# Mutating an antibody Fv against a CGNR zinc finger protein

Our target is a CGNR zinc finger domain-containing protein from a Candidatus Dormibacteraeota bacterium.

Target sequence: MADDKAAPGRLALVQDFVNTAEWDEDRDDLATPEGLAAWLAGQGLPGERPDEDDVRRAVRLREAIRMLCVANNGGVLRDGDLDELNRAAESARLRPRFRSGGASELEPEAGGLEGALGRVVAAIHEAMAQGTWSRLKGCRNEACQYAFYDHTRNHAGAWCSMQSCGNREKARRFRSSRRDATPPET

Starting Fv, numbered sequentially along each chain: VH: QVQLQQWGAGLLKPSETLSLTCAVYGGKLIRTYWSWIRQPPGKGLEWIGEILLPELPTYNPSLKSRVTISVDTSKNQFSLKLSSVTAADTAVYYCARRGHPYRGFAFLNWGQGTLVTVSS VL: DVVMTQSPLSLPVTPGEPASISCRSSQSLVNSLGNNLLDWYLQKPGQSPQLLIYLASKRDSGVPDRFSGSGSGTDFTLKISRVEAEDVGVYYCMQSLHYPYTFGQGTKVEIK

The predicted pose of the binder on its target:
Amino acid sequence: MADDKAAPGRLALVQDFVNTAEWDEDRDDLATPEGLAAWLAGQGLPGERPDEDDVRRAVRLREAIRMLCVANNGGVLRDGDLDELNRAAESARLRPRFRSGGASELEPEAGGLEGALGRVVAAIHEAMAQGTWSRLKGCRNEACQYAFYDHTRNHAGAWCSMQSCGNREKARRFRSSRRDATPPET
Amino acid sequence: QVQLQQWGAGLLKPSETLSLTCAVYGGKLIRTYWSWIRQPPGKGLEWIGEILLPELPTYNPSLKSRVTISVDTSKNQFSLKLSSVTAADTAVYYCARRGHPYRGFAFLNWGQGTLVTVSS
Amino acid sequence: DVVMTQSPLSLPVTPGEPASISCRSSQSLVNSLGNNLLDWYLQKPGQSPQLLIYLASKRDSGVPDRFSGSGSGTDFTLKISRVEAEDVGVYYCMQSLHYPYTFGQGTKVEIK
């Protein structure tokens, strides 16, 4: 169930950001300036008017973060993926802020899109420090890669849903271990 | 099983533009790299470039000024254009799908190849 | 660009005998997670290349277990424990860690 795979605390922001795309369902909430504006409104920035370049930057960061989640689940990380996170942190001008009660966090000095993306990257940094980051994984199903939090005791959760993605991936591997040709779709 | 089928003009004159199309069957254009590779006759393989939707294409720097890779999602196709060709561009051109990240970033599926000859 | 150097470039073999192909890269192919981004392809006569080995040592689905890959960093090896007639063709190593991605020159395996 969704709560069963939800990330704790601020890491949920990262999970939700990655999951703005669900490509096996042909959904991408950030694919247009209007979609990105709606996401920004949900981040407390209802007046923002992003353009197509803003969309490309946001989507590039989202997909870099997805690759880090995939790497947490045994996938391969590209060199450029970390560069995207570092670039977003620099653009946001993240700064430590100290608060009463022994609390601190990274906060962006930048506003707008850069600040919103900075908050996502800051949440990743915080999760790495807290030891929760490695459990935010991309689904092992090749066509899915939806972000889920692995609550299992042995850290071996591989699928966003065993009943759908896990079983589909096992069936696909069984078929691909045989020599057969699939006719082109018409 | 994803299958790739490619087509385009096989004979060009110098300075013309090479144009090839690759159709994807058995799957959608998805979060993998859709790539072009070429092989001059009797020689090795050269990566031309690739695209991961919706990002901009990435090209081999040696060809970047002359190469365009584009996608038509409504037709489930991607294409290669290489401008200002010379005899050195004579090669078999392949479209390919690169990499599911859980199986590395290997070229998993290849088109049948298209020989493009540029007259001298 | 990362230079991928294969040895030998020509490898005549007797069926039933082992074969070994070396691939050396001018830079390390180990990513930040410890994975070696080195692949091996076979191009049989008249065919498109096909994947044999990915991540230096993992066989692609349907590849016979007589093929094995090994190595790390800059030095990699493909071994065929018992060459069969259907194994003839040109073998390429390829790196996909450093932009632009590059192939070795190829090793032509043919029957003596």

Every structure and binding outcome we discuss is computed rather than measured.

## 1. Heavy p.Tyr102His

We begin in CDR-H3 with heavy p.Tyr102His, and predicted affinity decreases. The tyrosine lies against target Val70, Asn73, Gly74, Gly75, Cys139 and Arg140, and hydrogen-bonds to the backbone of target Gly138. The shorter histidine may not span that site, but we have no reliable pose to check. The starting design remains the reference, our best so far.

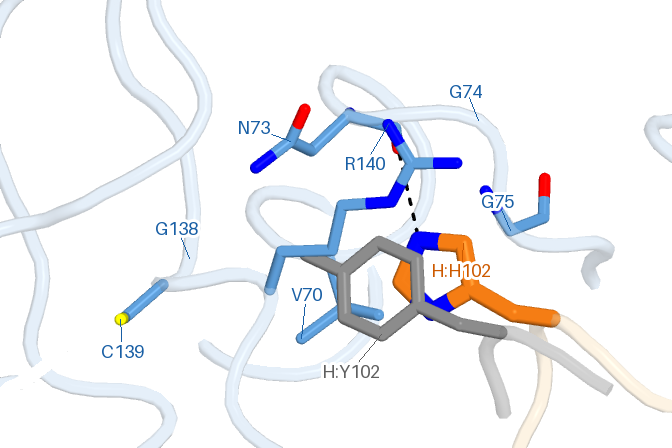
Heavy p.Tyr102His, old side chain gray and new orange, with target residues including Val70, Gly138 and Arg140 in blue. Each close-up shows one of several predicted models, with close polar atoms joined by dashes; the discussion ignores those that don't recur across predictions.

## 2. Heavy p.Tyr102Leu

At the same position, heavy p.Tyr102Leu is strongly disfavored by the calculation. Leucine has neither the ring nor the hydroxyl, which plausibly costs both packing and the bond to target Gly138. Again, the modelled complex is too uncertain to show new contacts.

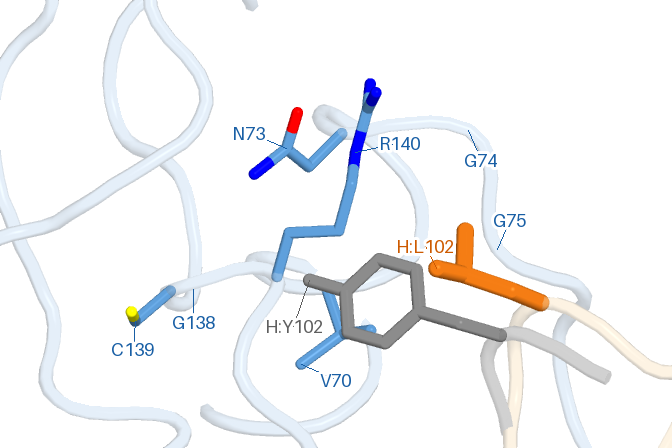
Heavy p.Tyr102Leu beside target Val70, Gly74, Gly138 and Arg140.

## 3. Heavy p.Arg103Ala

One residue along, heavy p.Arg103Ala leaves predicted affinity about level. The arginine only grazes target Glu142, and alanine makes no lasting contact, so there seems to be little to lose here. We keep the reference.

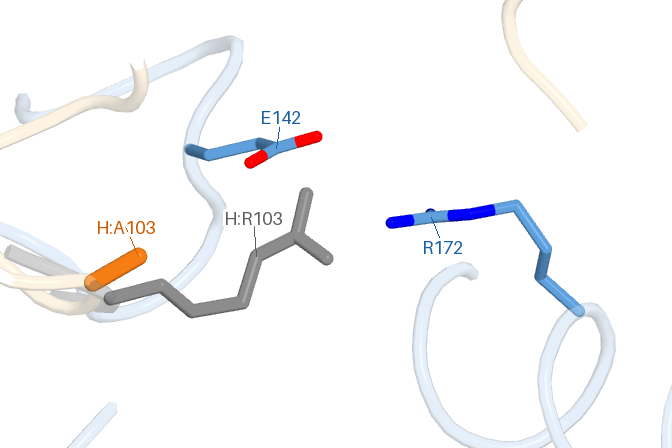
Heavy p.Arg103Ala with target Glu142 and Arg172.

## 4. Heavy p.Tyr33Leu

We move to CDR-H1 with heavy p.Tyr33Leu, and predicted affinity increases greatly. Tyrosine rests against target Arg78 and hydrogen-bonds to it, whereas leucine hardly reaches it.

Why would less contact help? Look at the surroundings as the binder repositions. Heavy Glu50 forms a salt bridge with target Arg78, heavy Arg31 forms another with target Glu63, and heavy Leu53 meets target Trp23, although heavy Pro54 leaves target Val59. Removing the ring probably makes room for better charge pairing. This design becomes the reference.

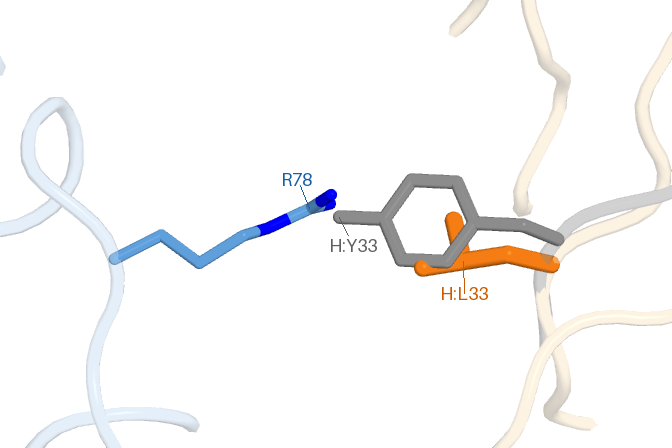
Heavy p.Tyr33Leu next to target Arg78.

## 5. Heavy p.Tyr102Arg / light p.Asn35Gly

The calculation is essentially indifferent to heavy p.Tyr102Arg / light p.Asn35Gly. Of the tyrosine's broad footprint, arginine retains only target Arg140, placing two positive charges together. In CDR-L1, glycine brushes target Val76 just as asparagine did.

Elsewhere, heavy Leu53 loses its contacts, while heavy Ile30, Pro54 and Pro101 pick up target Trp23, Val59 and Ala71, respectively. Gains may be offsetting losses. Neither mutation is carried forward.

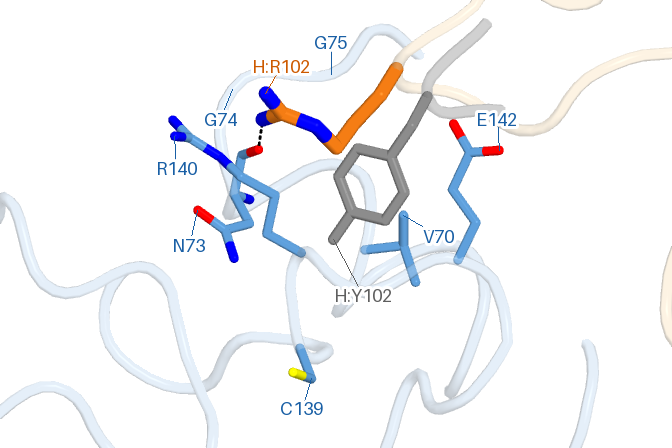
Heavy p.Tyr102Arg among target Val70, Arg140 and Glu142.

## 6. Heavy p.Arg31Tyr / light p.Leu37Asn

With heavy p.Arg31Tyr / light p.Leu37Asn, predicted affinity decreases sharply. In CDR-H1, tyrosine keeps the arginine's contact with target Trp23, but gives up target Ala143, Gln145 and the Glu63 salt bridge. In CDR-L1, asparagine loses the leucine's contact with target Arg78. The binder also shifts, separating heavy Leu53 from target Trp23 and heavy Leu56 from target Glu63. Either mutation could be responsible.

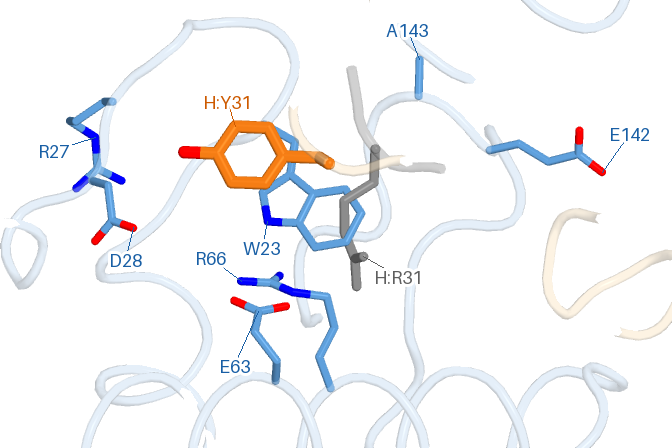
Heavy p.Arg31Tyr near target Trp23, Glu63 and Arg66.

## 7. Heavy p.Leu53Tyr / heavy p.Tyr102Ser

The calculation strongly disfavors heavy p.Leu53Tyr / heavy p.Tyr102Ser. In the reference, the CDR-H2 leucine sits against target Trp23 and Glu63, where tyrosine might be too bulky. Serine, meanwhile, is probably too small to cover the site between target Val70 and Arg140. No dependable pose emerges, so both ideas remain conjecture.

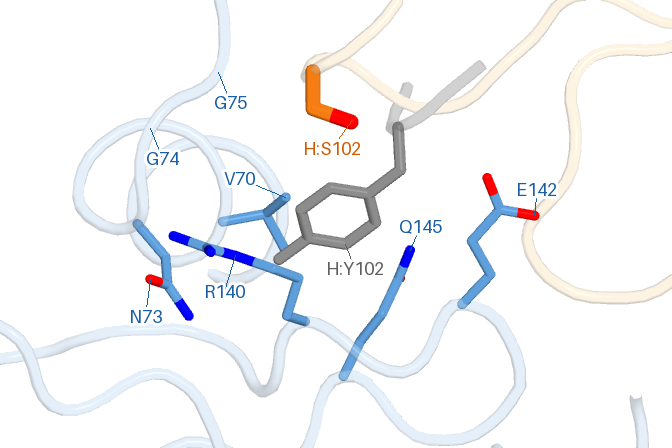
Heavy p.Tyr102Ser with target Val70, Asn73, Arg140 and Glu142.

## 8. Heavy p.Gly104Asn / heavy p.Phe105Met

Next come two CDR-H3 neighbours, heavy p.Gly104Asn / heavy p.Phe105Met, and predicted affinity decreases. Asparagine, like glycine, only skims target Val76. Methionine keeps the phenylalanine's contacts with target Val76 and Arg78, but misses Leu77.

Light Leu97 and Tyr101 also come away from target Arg78. That lost packing may outweigh a new hydrogen bond from heavy His100 to the backbone of target Glu142, though we cannot separate the two mutations.

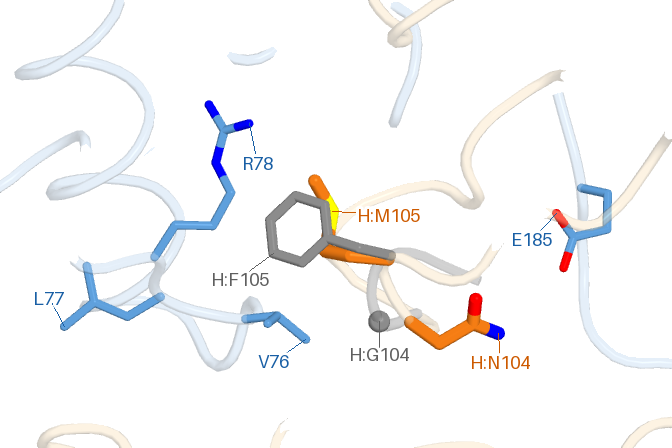
Heavy p.Gly104Asn / heavy p.Phe105Met alongside target Val76, Leu77 and Arg78.

## 9. Heavy p.Tyr102Leu

We return to heavy p.Tyr102Leu, now on the reference carrying heavy Leu33, and predicted affinity holds roughly steady. Leucine retains target Gly74, Gly75 and Arg140, but loses target Val70, Asn73, Glu142 and the bond to Gly138. Light Leu33 gains contact with target Leu77.

Remember how costly this mutation is in round 2. Perhaps the rearranged interface depends less on this one side chain. Still, the tyrosine stays.

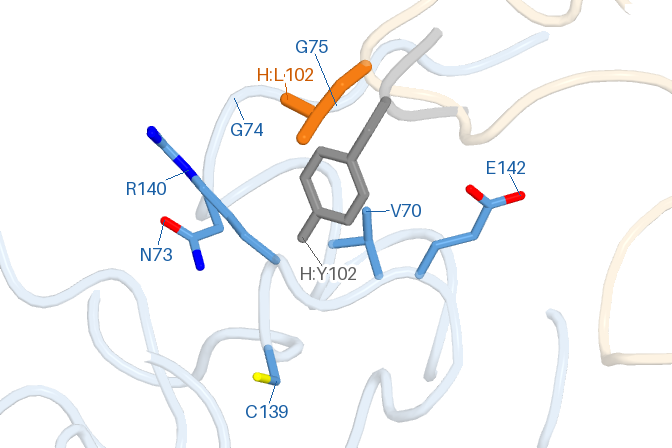
Heavy p.Tyr102Leu near target Gly74, Gly75, Arg140 and Glu142.

## 10. Heavy p.Leu33Phe

Back in CDR-H1, heavy p.Leu33Phe brings a large decrease in predicted affinity. Phenylalanine presses against target Arg78, which leucine scarcely touched, and the binder moves. Heavy Glu50 loses its salt bridge to that arginine, and heavy Leu53 leaves target Trp23 and Glu63.

Heavy Glu55 pairs with target Arg78 instead, and heavy Pro54 and Leu56 gain contacts, apparently without compensating. Together with round 4, this suggests that an aromatic ring here obstructs the preferred pose.

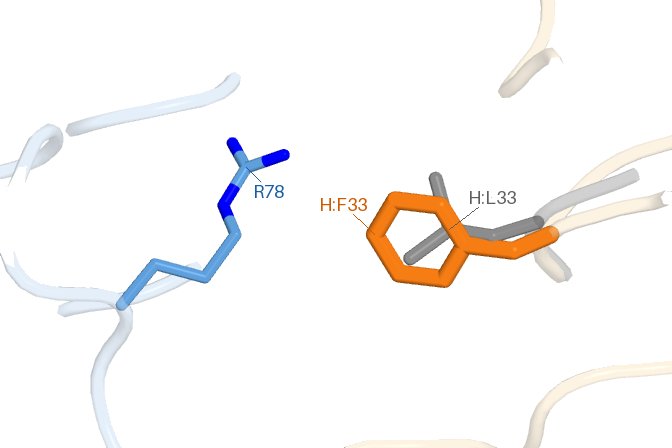
Heavy p.Leu33Phe beside target Arg78.

## 11. Heavy p.Phe105Asn / light p.Leu37Val

The pair heavy p.Phe105Asn / light p.Leu37Val is heavily disfavored by the calculation. In the reference, the phenylalanine covers target Val76, Leu77 and Arg78, and the leucine also leans on that arginine. A polar amide and a shorter valine would probably cover this stretch poorly, but the variant cannot be placed with confidence.

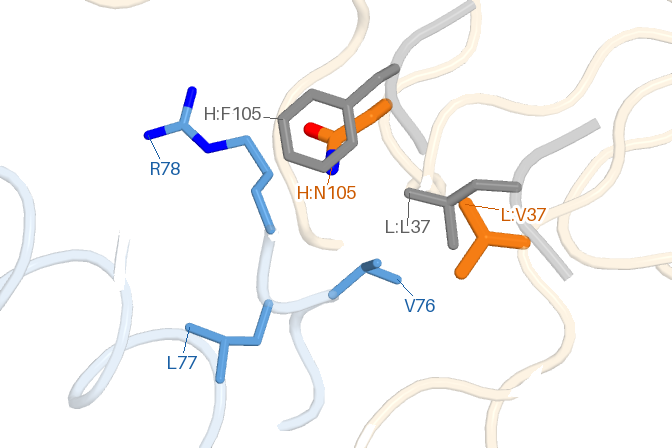
Heavy p.Phe105Asn / light p.Leu37Val with target Val76, Leu77 and Arg78.

## 12. Light p.Leu33Arg

In CDR-L1, light p.Leu33Arg makes no appreciable difference to predicted affinity. Leucine nestles against target Ala71, while arginine hydrogen-bonds to its backbone. It looks like an even trade, and the reference stands.

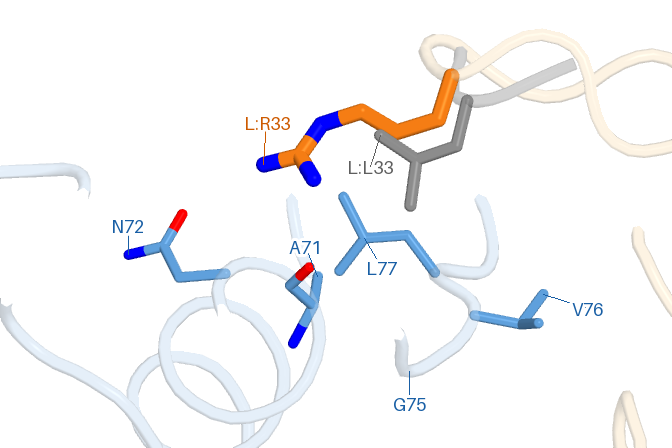
Light p.Leu33Arg near target Ala71, Asn72 and Leu77.

## 13. Heavy p.Arg31Glu / light p.Ser96Gly

For heavy p.Arg31Glu / light p.Ser96Gly, predicted affinity decreases. Glutamate gives up target Trp23 and the Glu63 salt bridge, and only brushes target Glu142, Ala143 and Gln145. A negative charge plausibly sits badly near two target glutamates. In CDR-L3, serine and glycine both make marginal contact with target Arg78, although that mutation could still contribute.

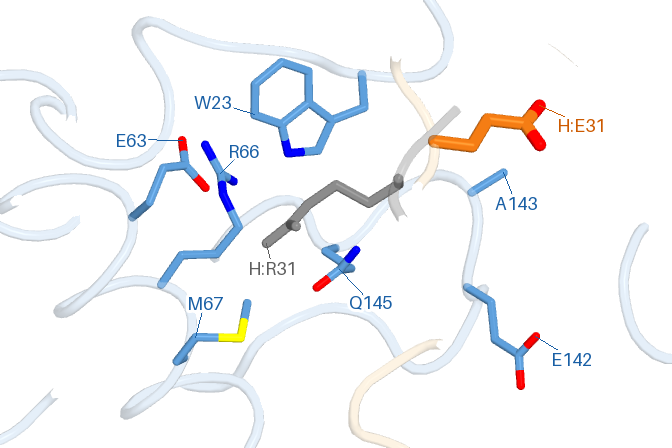
Heavy p.Arg31Glu among target Trp23, Glu63, Glu142 and Gln145.

## 14. Heavy p.Arg31Phe / heavy p.Glu55Gln

Now take heavy p.Arg31Phe / heavy p.Glu55Gln, which is favored by the calculation. Phenylalanine settles against target Ala21 and Trp23, giving up the salt bridge to target Glu63 but removing a positive charge near target Arg66.

In CDR-H2, glutamate touched target Val59 and sat near the negative target Asp28. Glutamine instead hydrogen-bonds to the backbone of target Ala31. Both mutations may relieve repulsion, and we cannot credit either alone. The pair joins the reference.

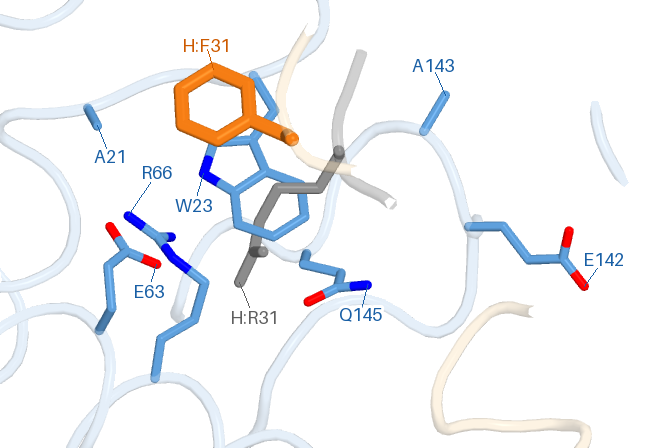
Heavy p.Arg31Phe with target Ala21, Trp23, Glu63 and Arg66.

## 15. Heavy p.Pro57Ile

Further along CDR-H2, heavy p.Pro57Ile leaves predicted affinity essentially unchanged. Neither side chain consistently reaches the target, which probably explains why. We keep the proline.

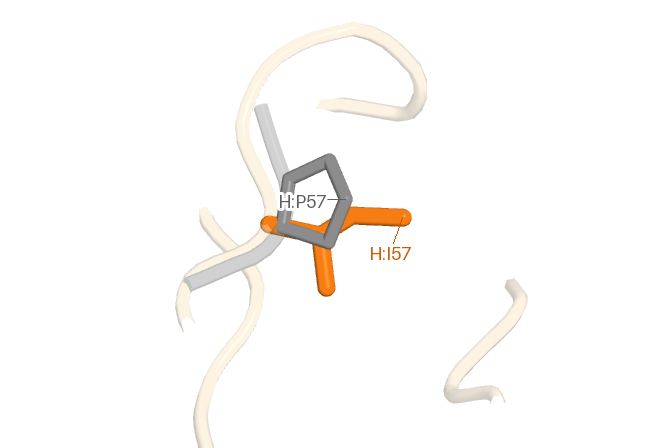
Heavy p.Pro57Ile, with no target residue near enough to draw.

## What this target wants

Our best design comes from round 14 and carries heavy p.Arg31Phe / heavy p.Tyr33Leu / heavy p.Glu55Gln. Its predicted affinity is far above the starting design's, and its interface is modelled with confidence.

Final sequence: VH: QVQLQQWGAGLLKPSETLSLTCAVYGGKLIFTLWSWIRQPPGKGLEWIGEILLPQLPTYNPSLKSRVTISVDTSKNQFSLKLSSVTAADTAVYYCARRGHPYRGFAFLNWGQGTLVTVSS VL: DVVMTQSPLSLPVTPGEPASISCRSSQSLVNSLGNNLLDWYLQKPGQSPQLLIYLASKRDSGVPDRFSGSGSGTDFTLKISRVEAEDVGVYYCMQSLHYPYTFGQGTKVEIK

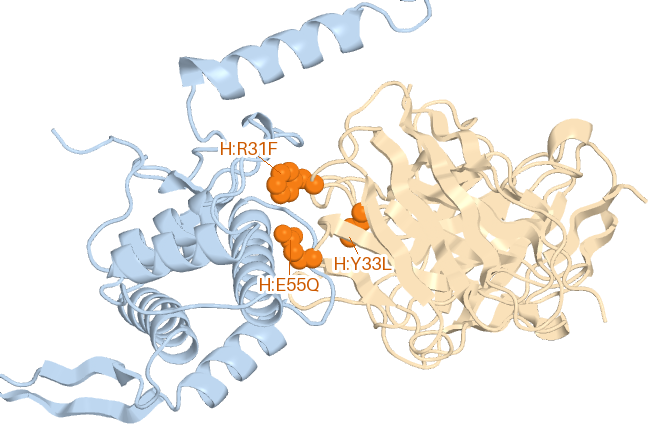
The whole final complex, target pale blue and binder pale orange, with side chains that differ from the start as orange spheres.

So what do the predictions favor? First, they favor surrounding target Val76 through Asp79. Heavy Phe105 and light Leu37, Leu55 and Leu97 supply hydrophobic packing, light His98 and Tyr101 add hydrogen bonds, and heavy Glu50 offers target Arg78 a negative partner. At heavy position 33, leucine is preferred to either aromatic residue tried.

Second, they favor keeping heavy Tyr102 between target Val70 and Arg140, with hydrogen bonds to the target backbone, beside heavy Pro101 on target Met67 and Val70. No replacement improves on this tyrosine, although leucine is tolerated once heavy Leu33 is present, as is arginine in one paired mutation.

Third, they favor an uncharged pair: a hydrophobic ring at heavy position 31 against target Trp23, together with an amide at heavy position 55 near target Asp28 and Ala31.

The predictions argue against tyrosine or phenylalanine at heavy position 33. Less certainly, because the mutations come in pairs, they also discourage glutamate or tyrosine at heavy position 31, and smaller or more polar side chains at heavy position 105 and light position 37.